# A nanobody against bacterial adenine phosphoribosyltransferase

The starting design is a 115-residue nanobody (VHH) that sits mainly against the surface loops of a bacterial adenine phosphoribosyltransferase, an enzyme of purine salvage.

Target sequence: MNLRHYVRDIPDYPKKGITFFDITPILSTPKAFRYVIDQLYEKYKDCGADKIVAADARGFIFGAPLALKMGIGFVPIRKPGKLPYKNRCVTYDLEYGSDTLCMHVDAIEQGDKILMIDDLLATGGTAEGMIKLIREAGGEIVGAGFVIQLSFLDGDEVMRAADVKHDFLIGID

Starting design: QLQLVESGGGLVQAGGSMRLSCAASRNAADYILGWHRQAPGKQRELVAKIRDTLTYYADSVKGRFTISRDNTKNTVYLQMNSLKVEDTAVYYCAASMHLKEYIYWGQGTQVTVSS

The predicted pose of the binder on its target:
Amino acid sequence: MNLRHYVRDIPDYPKKGITFFDITPILSTPKAFRYVIDQLYEKYKDCGADKIVAADARGFIFGAPLALKMGIGFVPIRKPGKLPYKNRCVTYDLEYGSDTLCMHVDAIEQGDKILMIDDLLATGGTAEGMIKLIREAGGEIVGAGFVIQLSFLDGDEVMRAADVKHDFLIGID
Amino acid sequence: QLQLVESGGGLVQAGGSMRLSCAASRNAADYILGWHRQAPGKQRELVAKIRDTLTYYADSVKGRFTISRDNTKNTVYLQMNSLKVEDTAVYYCAASMHLKEYIYWGQGTQVTVSS
């Protein structure tokens, strides 16, 4: 299956000169959606993860079905104020300012083996924030899976510098 | 707004060499700089990128192409050796600042490799 055909390119969104890669055709096409989950499963079925961690909101779309298929737990990461109960948070740098990622203080236990899942690896800023949050909670990252990687940007180097092996299903040049 | 202007393209015989240049309109030291190409009827593909001293090359050009930069001139170069007919394409300069998803594109320069 050529997954790239199910990604809609939206030019000049949210700002002029940026291309937004819309994954909704994957989600609305049962064979494409199943194919994505099955490909991620084949990559990670033997990685030994105890839990999947994914970020709000598009990471949930792929992380939760994969966790169910793998028979392991799912841990959502969200922005401040979106998770009731006690949170652990980390702040990381963005293009214009910073952002904060949070998860429940009891979501990850010391020594948990963690698989990271997200839809897109671009600059790697979100991935770097997730890595910091997981490791501060005592988790061991055993891999990171992405549906899309934007190959020109620095996301691949961020993952390598953090010593996290990652994979992707669609490389966009 | 960063502007990118390519130069150095043209007609070359197979086995020949050519050097592309891309000048940035302002300081580009903190940018990822690189080259993409688009052959007729094909999708644009990443050819090479450089950030600081770290380089990447597509498999189809490894050992034949070299990317380099001169930060004092805000310029990135693509040295193309052992050119093949399949290297015929429009070559686009590209730039992206660290932590930004926005990619600046040049207008492109035609490279034609004749047999």

Residues are numbered sequentially along each chain, without an antibody numbering scheme. All structures and binding outcomes here are predictions, with no experimental measurements behind them.

The interface centres on target F152, which is surrounded by binder I32 from CDR1, K49 from CDR2, A94, S96 and I103 from CDR3, and the framework residues H36 and L46. Beside this cluster, binder R51 and K49 form salt bridges with target D154 and D156, respectively. Binder residues 99 to 102, in CDR3, reach other loops around target G17, E95 and A122.

Each step makes one or two swaps in the template, meaning the best design so far, and is judged against it. Swaps always name binder residues.

Step 1. R51L replaces the CDR2 arginine that lies against target D154 and forms a salt bridge with it. The swap is predicted to weaken binding greatly, and the template stays. The variant cannot be placed reliably on the target, so its contacts are unknown. Leucine has no charge to offer the aspartate, which is the likely cost.

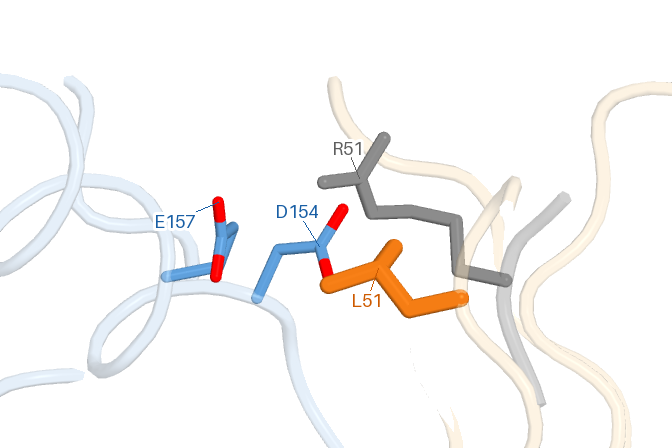
R51L laid onto the template's pose near target D154 and E157, with the old side chain gray, the new one orange and target residues blue. In every panel, a dashed line is a polar contact in that particular model; the text goes by what most predictions agree on, which may be fewer bonds.

Step 2. L33I in CDR1 and A95V in CDR3 change two residues that only graze target F152. The pair is far inferior by the score and is dropped. No dependable pose emerges, and such light contacts do not explain the loss. Both new side chains branch close to the backbone and might disturb the nanobody's own packing.

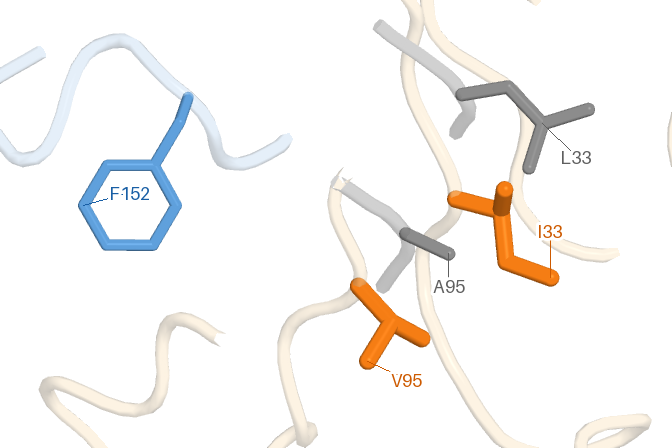
L33I and A95V beside target F152.

Step 3. I32Y enlarges a residue resting on target F152, L153 and D154, while K100N shortens a CDR3 lysine lying along target E95 and Y96. The modelled interface deteriorates sharply, so neither is kept. The binder's position becomes uncertain. Tyrosine may crowd the central cluster, but its effect cannot be separated from that of the asparagine.

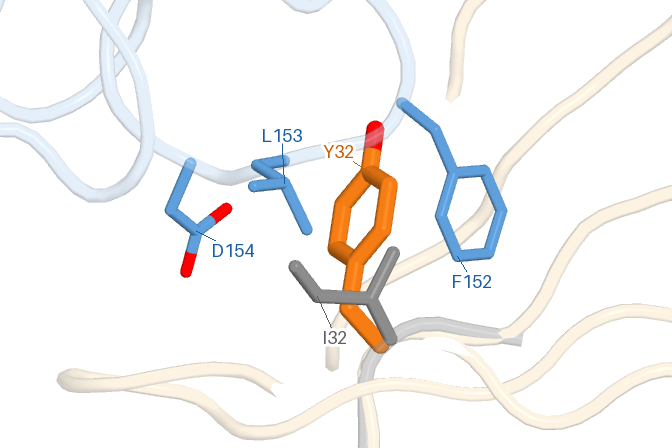
I32Y overlaid on the template's pose, with target F152, L153 and D154.

Step 4. K100V changes only the lysine next to target E95 and Y96. This is predicted to diminish binding severely, and the lysine stays. There is no trustworthy pose to inspect. A plausible reading is that a short, branched, nonpolar side chain is a poor neighbour for the target's glutamate.

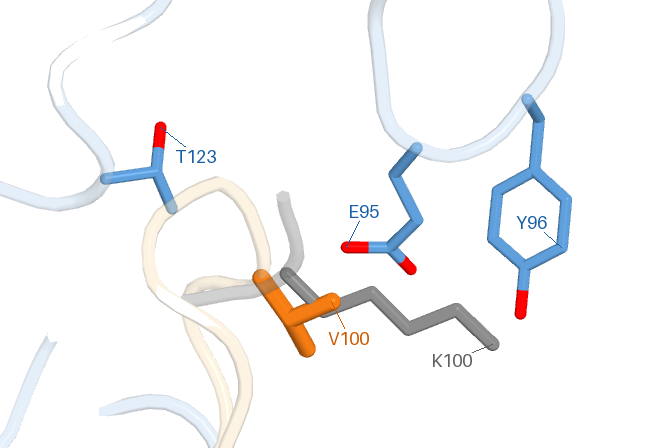
K100V overlaid on the template's pose, with target E95, Y96 and T123.

Step 5. R51K alters the salt-bridge partner of target D154, and S96M lengthens a small CDR3 residue touching target F152. By the score, the variant is much inferior and is set aside. Its contacts cannot be read with confidence. Lysine keeps the charge but may miss arginine's reach and geometry, while methionine may not fit beside the target's ring; either could be responsible.

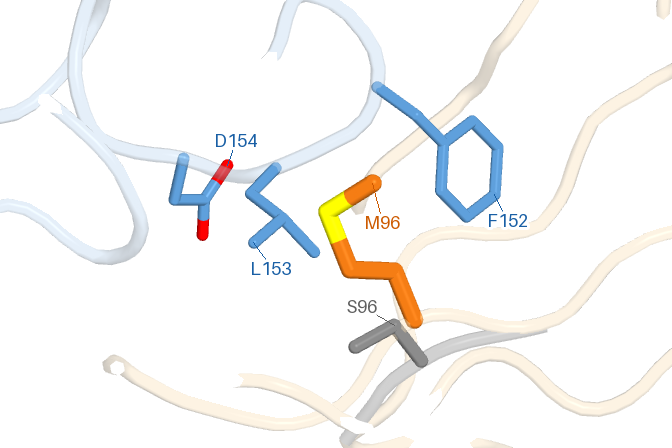
S96M overlaid on the template's pose, with target F152, L153 and D154.

Step 6. G34S adds a side chain to a CDR1 glycine that brushes target F152, and L99R replaces the CDR3 leucine resting on target L94. Together they are predicted to weaken binding greatly, leaving the template unchanged. The complex has no reliable arrangement. Arginine may spoil a nonpolar contact between two leucines, or serine may need room that is unavailable.

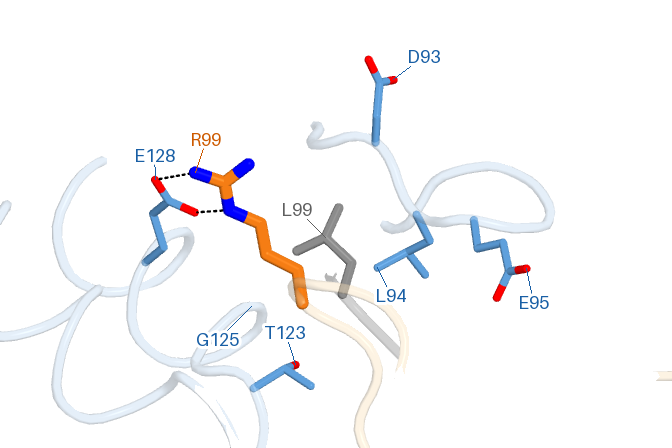
L99R among target D93, L94, E95, T123, G125 and E128.

Step 7. L99V shortens that same partner of target L94 while keeping it nonpolar. The modelled interface deteriorates badly, and leucine is retained. The variant's placement is again uncertain. Hydrophobic character alone seems insufficient here, and leucine's length or shape probably matters.

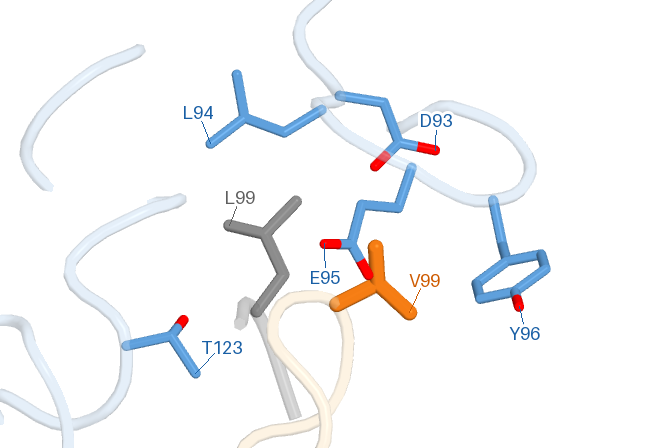
L99V with target D93, L94, E95, Y96 and T123.

Step 8. I32L reshapes the side chain against target F152, L153 and D154, and K100L removes the charge beside target E95 and Y96. The result is far inferior by the score and is not carried forward. It yields no credible pose. A nonpolar residue at binder position 100 recalls step 4, though the altered branching at position 32 could also contribute.

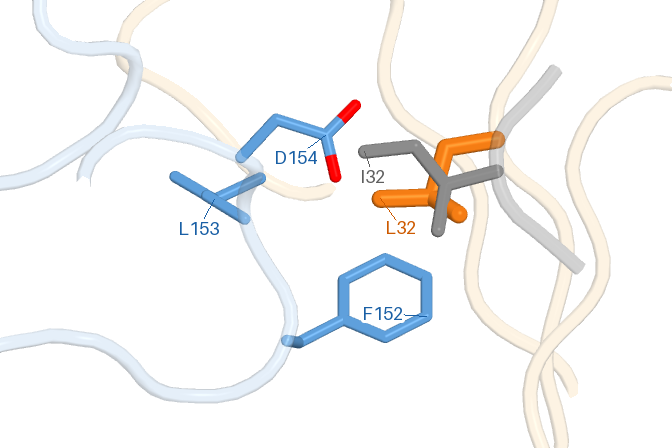
I32L beside target F152, L153 and D154.

Step 9. L33Y puts an aromatic ring at a CDR1 position in marginal contact with target F152. Predicted binding is essentially unchanged, so the template keeps leucine. Tyrosine touches the target just as lightly, which probably explains the tolerance. Elsewhere, binder H98 loses its hydrogen bond to target D154, suggesting that this bond is dispensable.

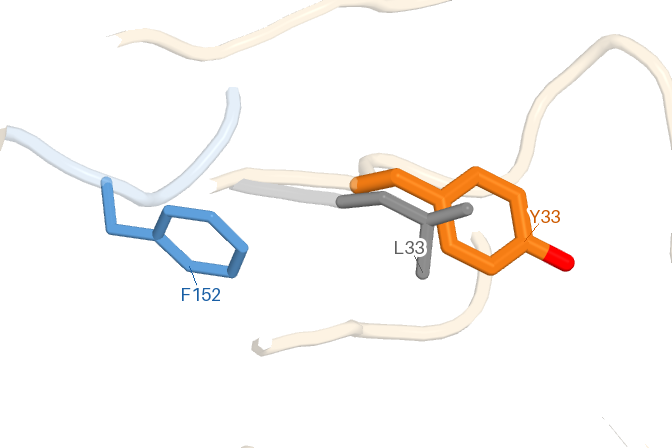
L33Y beside target F152.

Step 10. H98Y replaces the CDR3 histidine that, in the template, hydrogen-bonds to target D154. The swap is predicted to diminish binding and is not kept. No firm pose is available. Since step 9 loses the same bond without apparent cost, tyrosine's larger ring is a likelier cause than a missing bond.

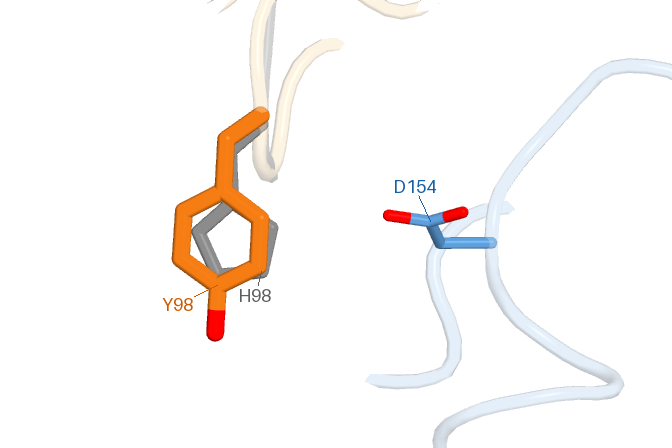
H98Y beside target D154.

Step 11. Y102Q exchanges a CDR3 tyrosine lying on target G17 and I18 for a flexible amide. It is predicted to strengthen binding greatly, and the variant becomes the template. Glutamine hydrogen-bonds to the backbone of target K16 and rests against K16 and G17. Binder E101 also gains contact with target I18, and binder I103 forms a backbone-to-backbone hydrogen bond with target G17. The slimmer side chain probably lets CDR3 settle close enough to pair with this loop.

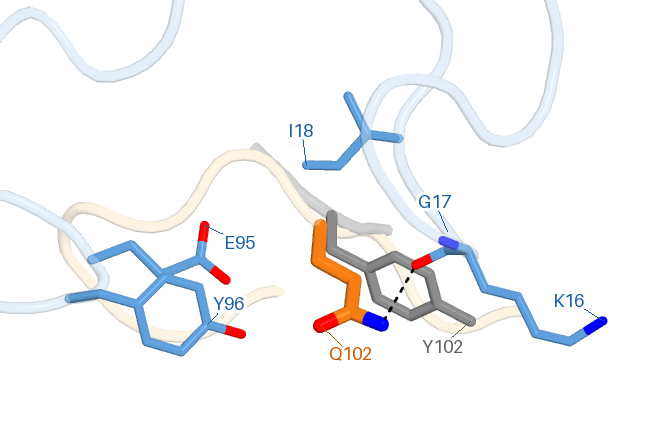
Y102Q with target K16, G17, I18, E95 and Y96.

Step 12. K100H replaces a lysine that, in the new template, touches target E95 and hydrogen-bonds to its backbone. The two designs are about level by the score, and lysine stays. Histidine keeps the contact without the hydrogen bond, so neither that bond nor a full positive charge appears essential in this setting.

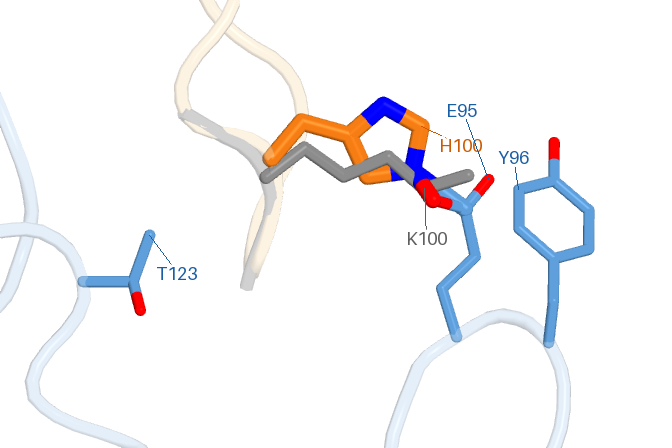
K100H with target E95, Y96 and T123.

Step 13. G34S changes the glycine at the edge of target F152, and S96D places an acid where serine touches that same residue. The modelled interface deteriorates steeply, and both swaps are discarded. The binder has no well-defined placement. Burying a carboxylate against phenylalanine is probably costly, but G34S also appears in step 6 and could contribute to both losses.

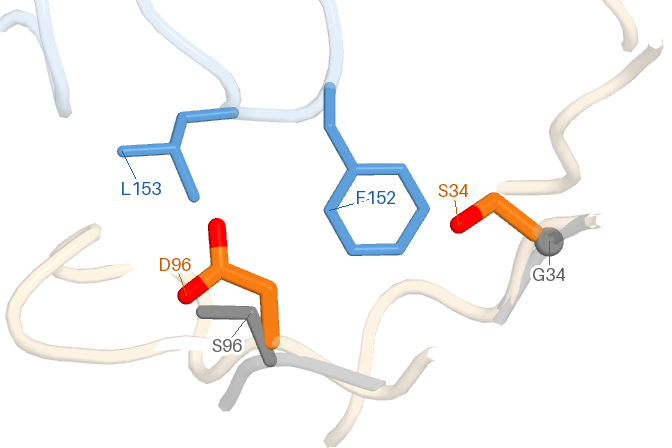
S96D and G34S overlaid on the template's pose, with target F152 and L153.

Step 14. I32E introduces a negative charge where isoleucine meets target F152, L153 and D154. This is predicted to weaken binding drastically, so isoleucine remains. No reliable contacts can be assigned. Glutamate would plausibly both spoil the hydrophobic packing and repel the target's aspartate.

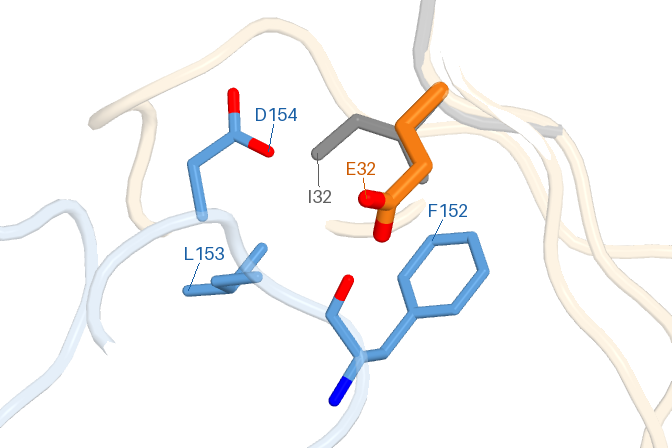
I32E overlaid on the template's pose, with target F152, L153 and D154.

Step 15. K100R conserves the charge of the lysine that touches target E95 and bonds to its backbone. Predicted binding holds about steady, and the template is unchanged. Arginine stays against the glutamate and trades the backbone bond for a salt bridge. The exchange may simply be even, since charged groups must shed water to pair.

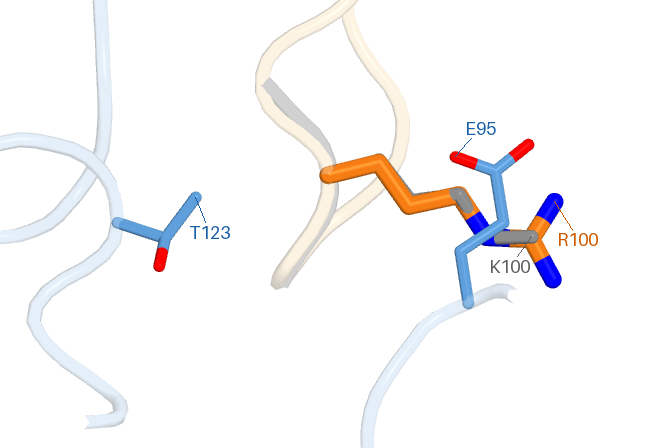
K100R with target E95 and T123.

Step 16. K100S puts a small hydroxyl-bearing residue in place of the same lysine at target E95. The variant is superior by the score and becomes the template, now carrying S100 and Q102. Serine touches and hydrogen-bonds to target E95, while binder L99 extends its contacts to target D93 and E95. A short polar residue probably lets the loops approach more closely. Valine in step 4 offers no such side-chain bond, although it is tested in a different template.

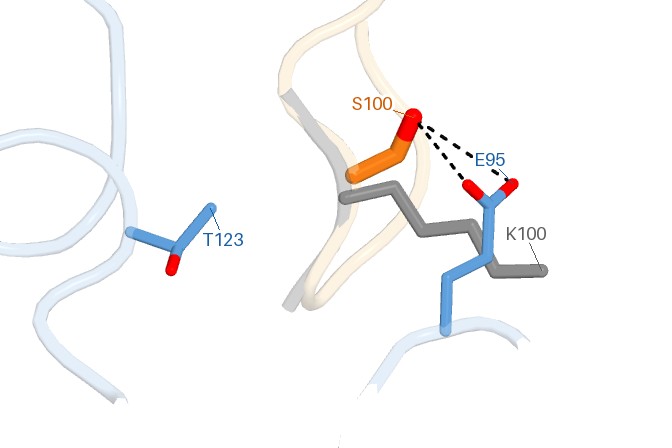
K100S with target E95 and T123.

Step 17. M97P changes a CDR3 methionine that skims target E95, and E101L replaces a glutamate touching target I18, A122 and L153. The pair is predicted to boost binding, and both enter the template. Proline still only skims target E95, while leucine lies against target I18 and T123. Binder H98 loses its hydrogen bond to target D154. Proline may stiffen the loop, and leucine may suit the largely nonpolar surroundings, but neither swap is tested alone.

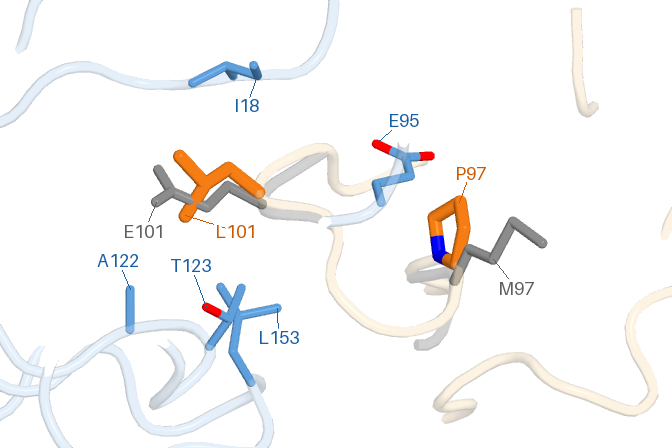
E101L and M97P with target I18, E95, A122, T123 and L153.

The best design overall is the template after step 17, carrying M97P, K100S, E101L and Y102Q, all in CDR3. It is far superior to the start by the score, and its interface is predicted with confidence.

Final design: QLQLVESGGGLVQAGGSMRLSCAASRNAADYILGWHRQAPGKQRELVAKIRDTLTYYADSVKGRFTISRDNTKNTVYLQMNSLKVEDTAVYYCAASPHLSLQIYWGQGTQVTVSS

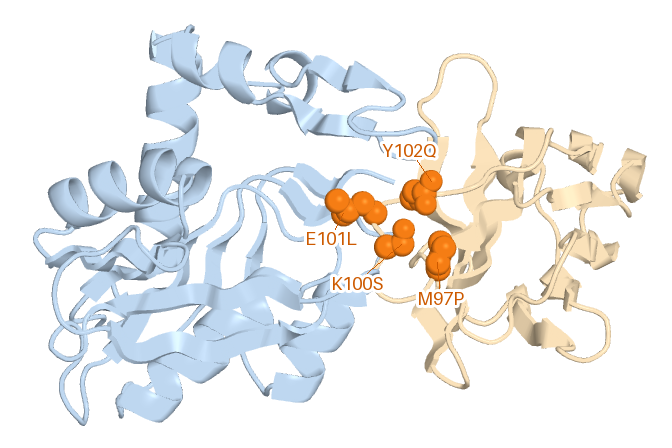
The whole final complex, with the target pale blue, the binder pale orange and the side chains that differ from the start as orange spheres.

For this target, the predictions favor a close, largely nonpolar enclosure for target F152, with positive charges facing the acids beside it. On the binder, that means isoleucine at 32 and arginine at 51. Small residues at 34 and 96 look safest, although that evidence comes only from paired swaps. Binder H36, L46, K49, L54, A94 and I103 also carry the modelled interface, but are never varied.

In CDR3, the predictions favor leucine at 99 against target L94, serine at 100 bonding to target E95, and glutamine at 102 bonding to the backbone of target K16. Proline at 97 and leucine at 101 are favored as a pair, and the hydrogen bond from binder H98 appears optional. The swaps to avoid, on the evidence of single changes, are glutamate at 32, leucine at 51, tyrosine at 98 and valine at 99 or 100. With less certainty, the predictions also argue against adding bulk at 32, or bulk or negative charge at 96, where the binder closes around target F152.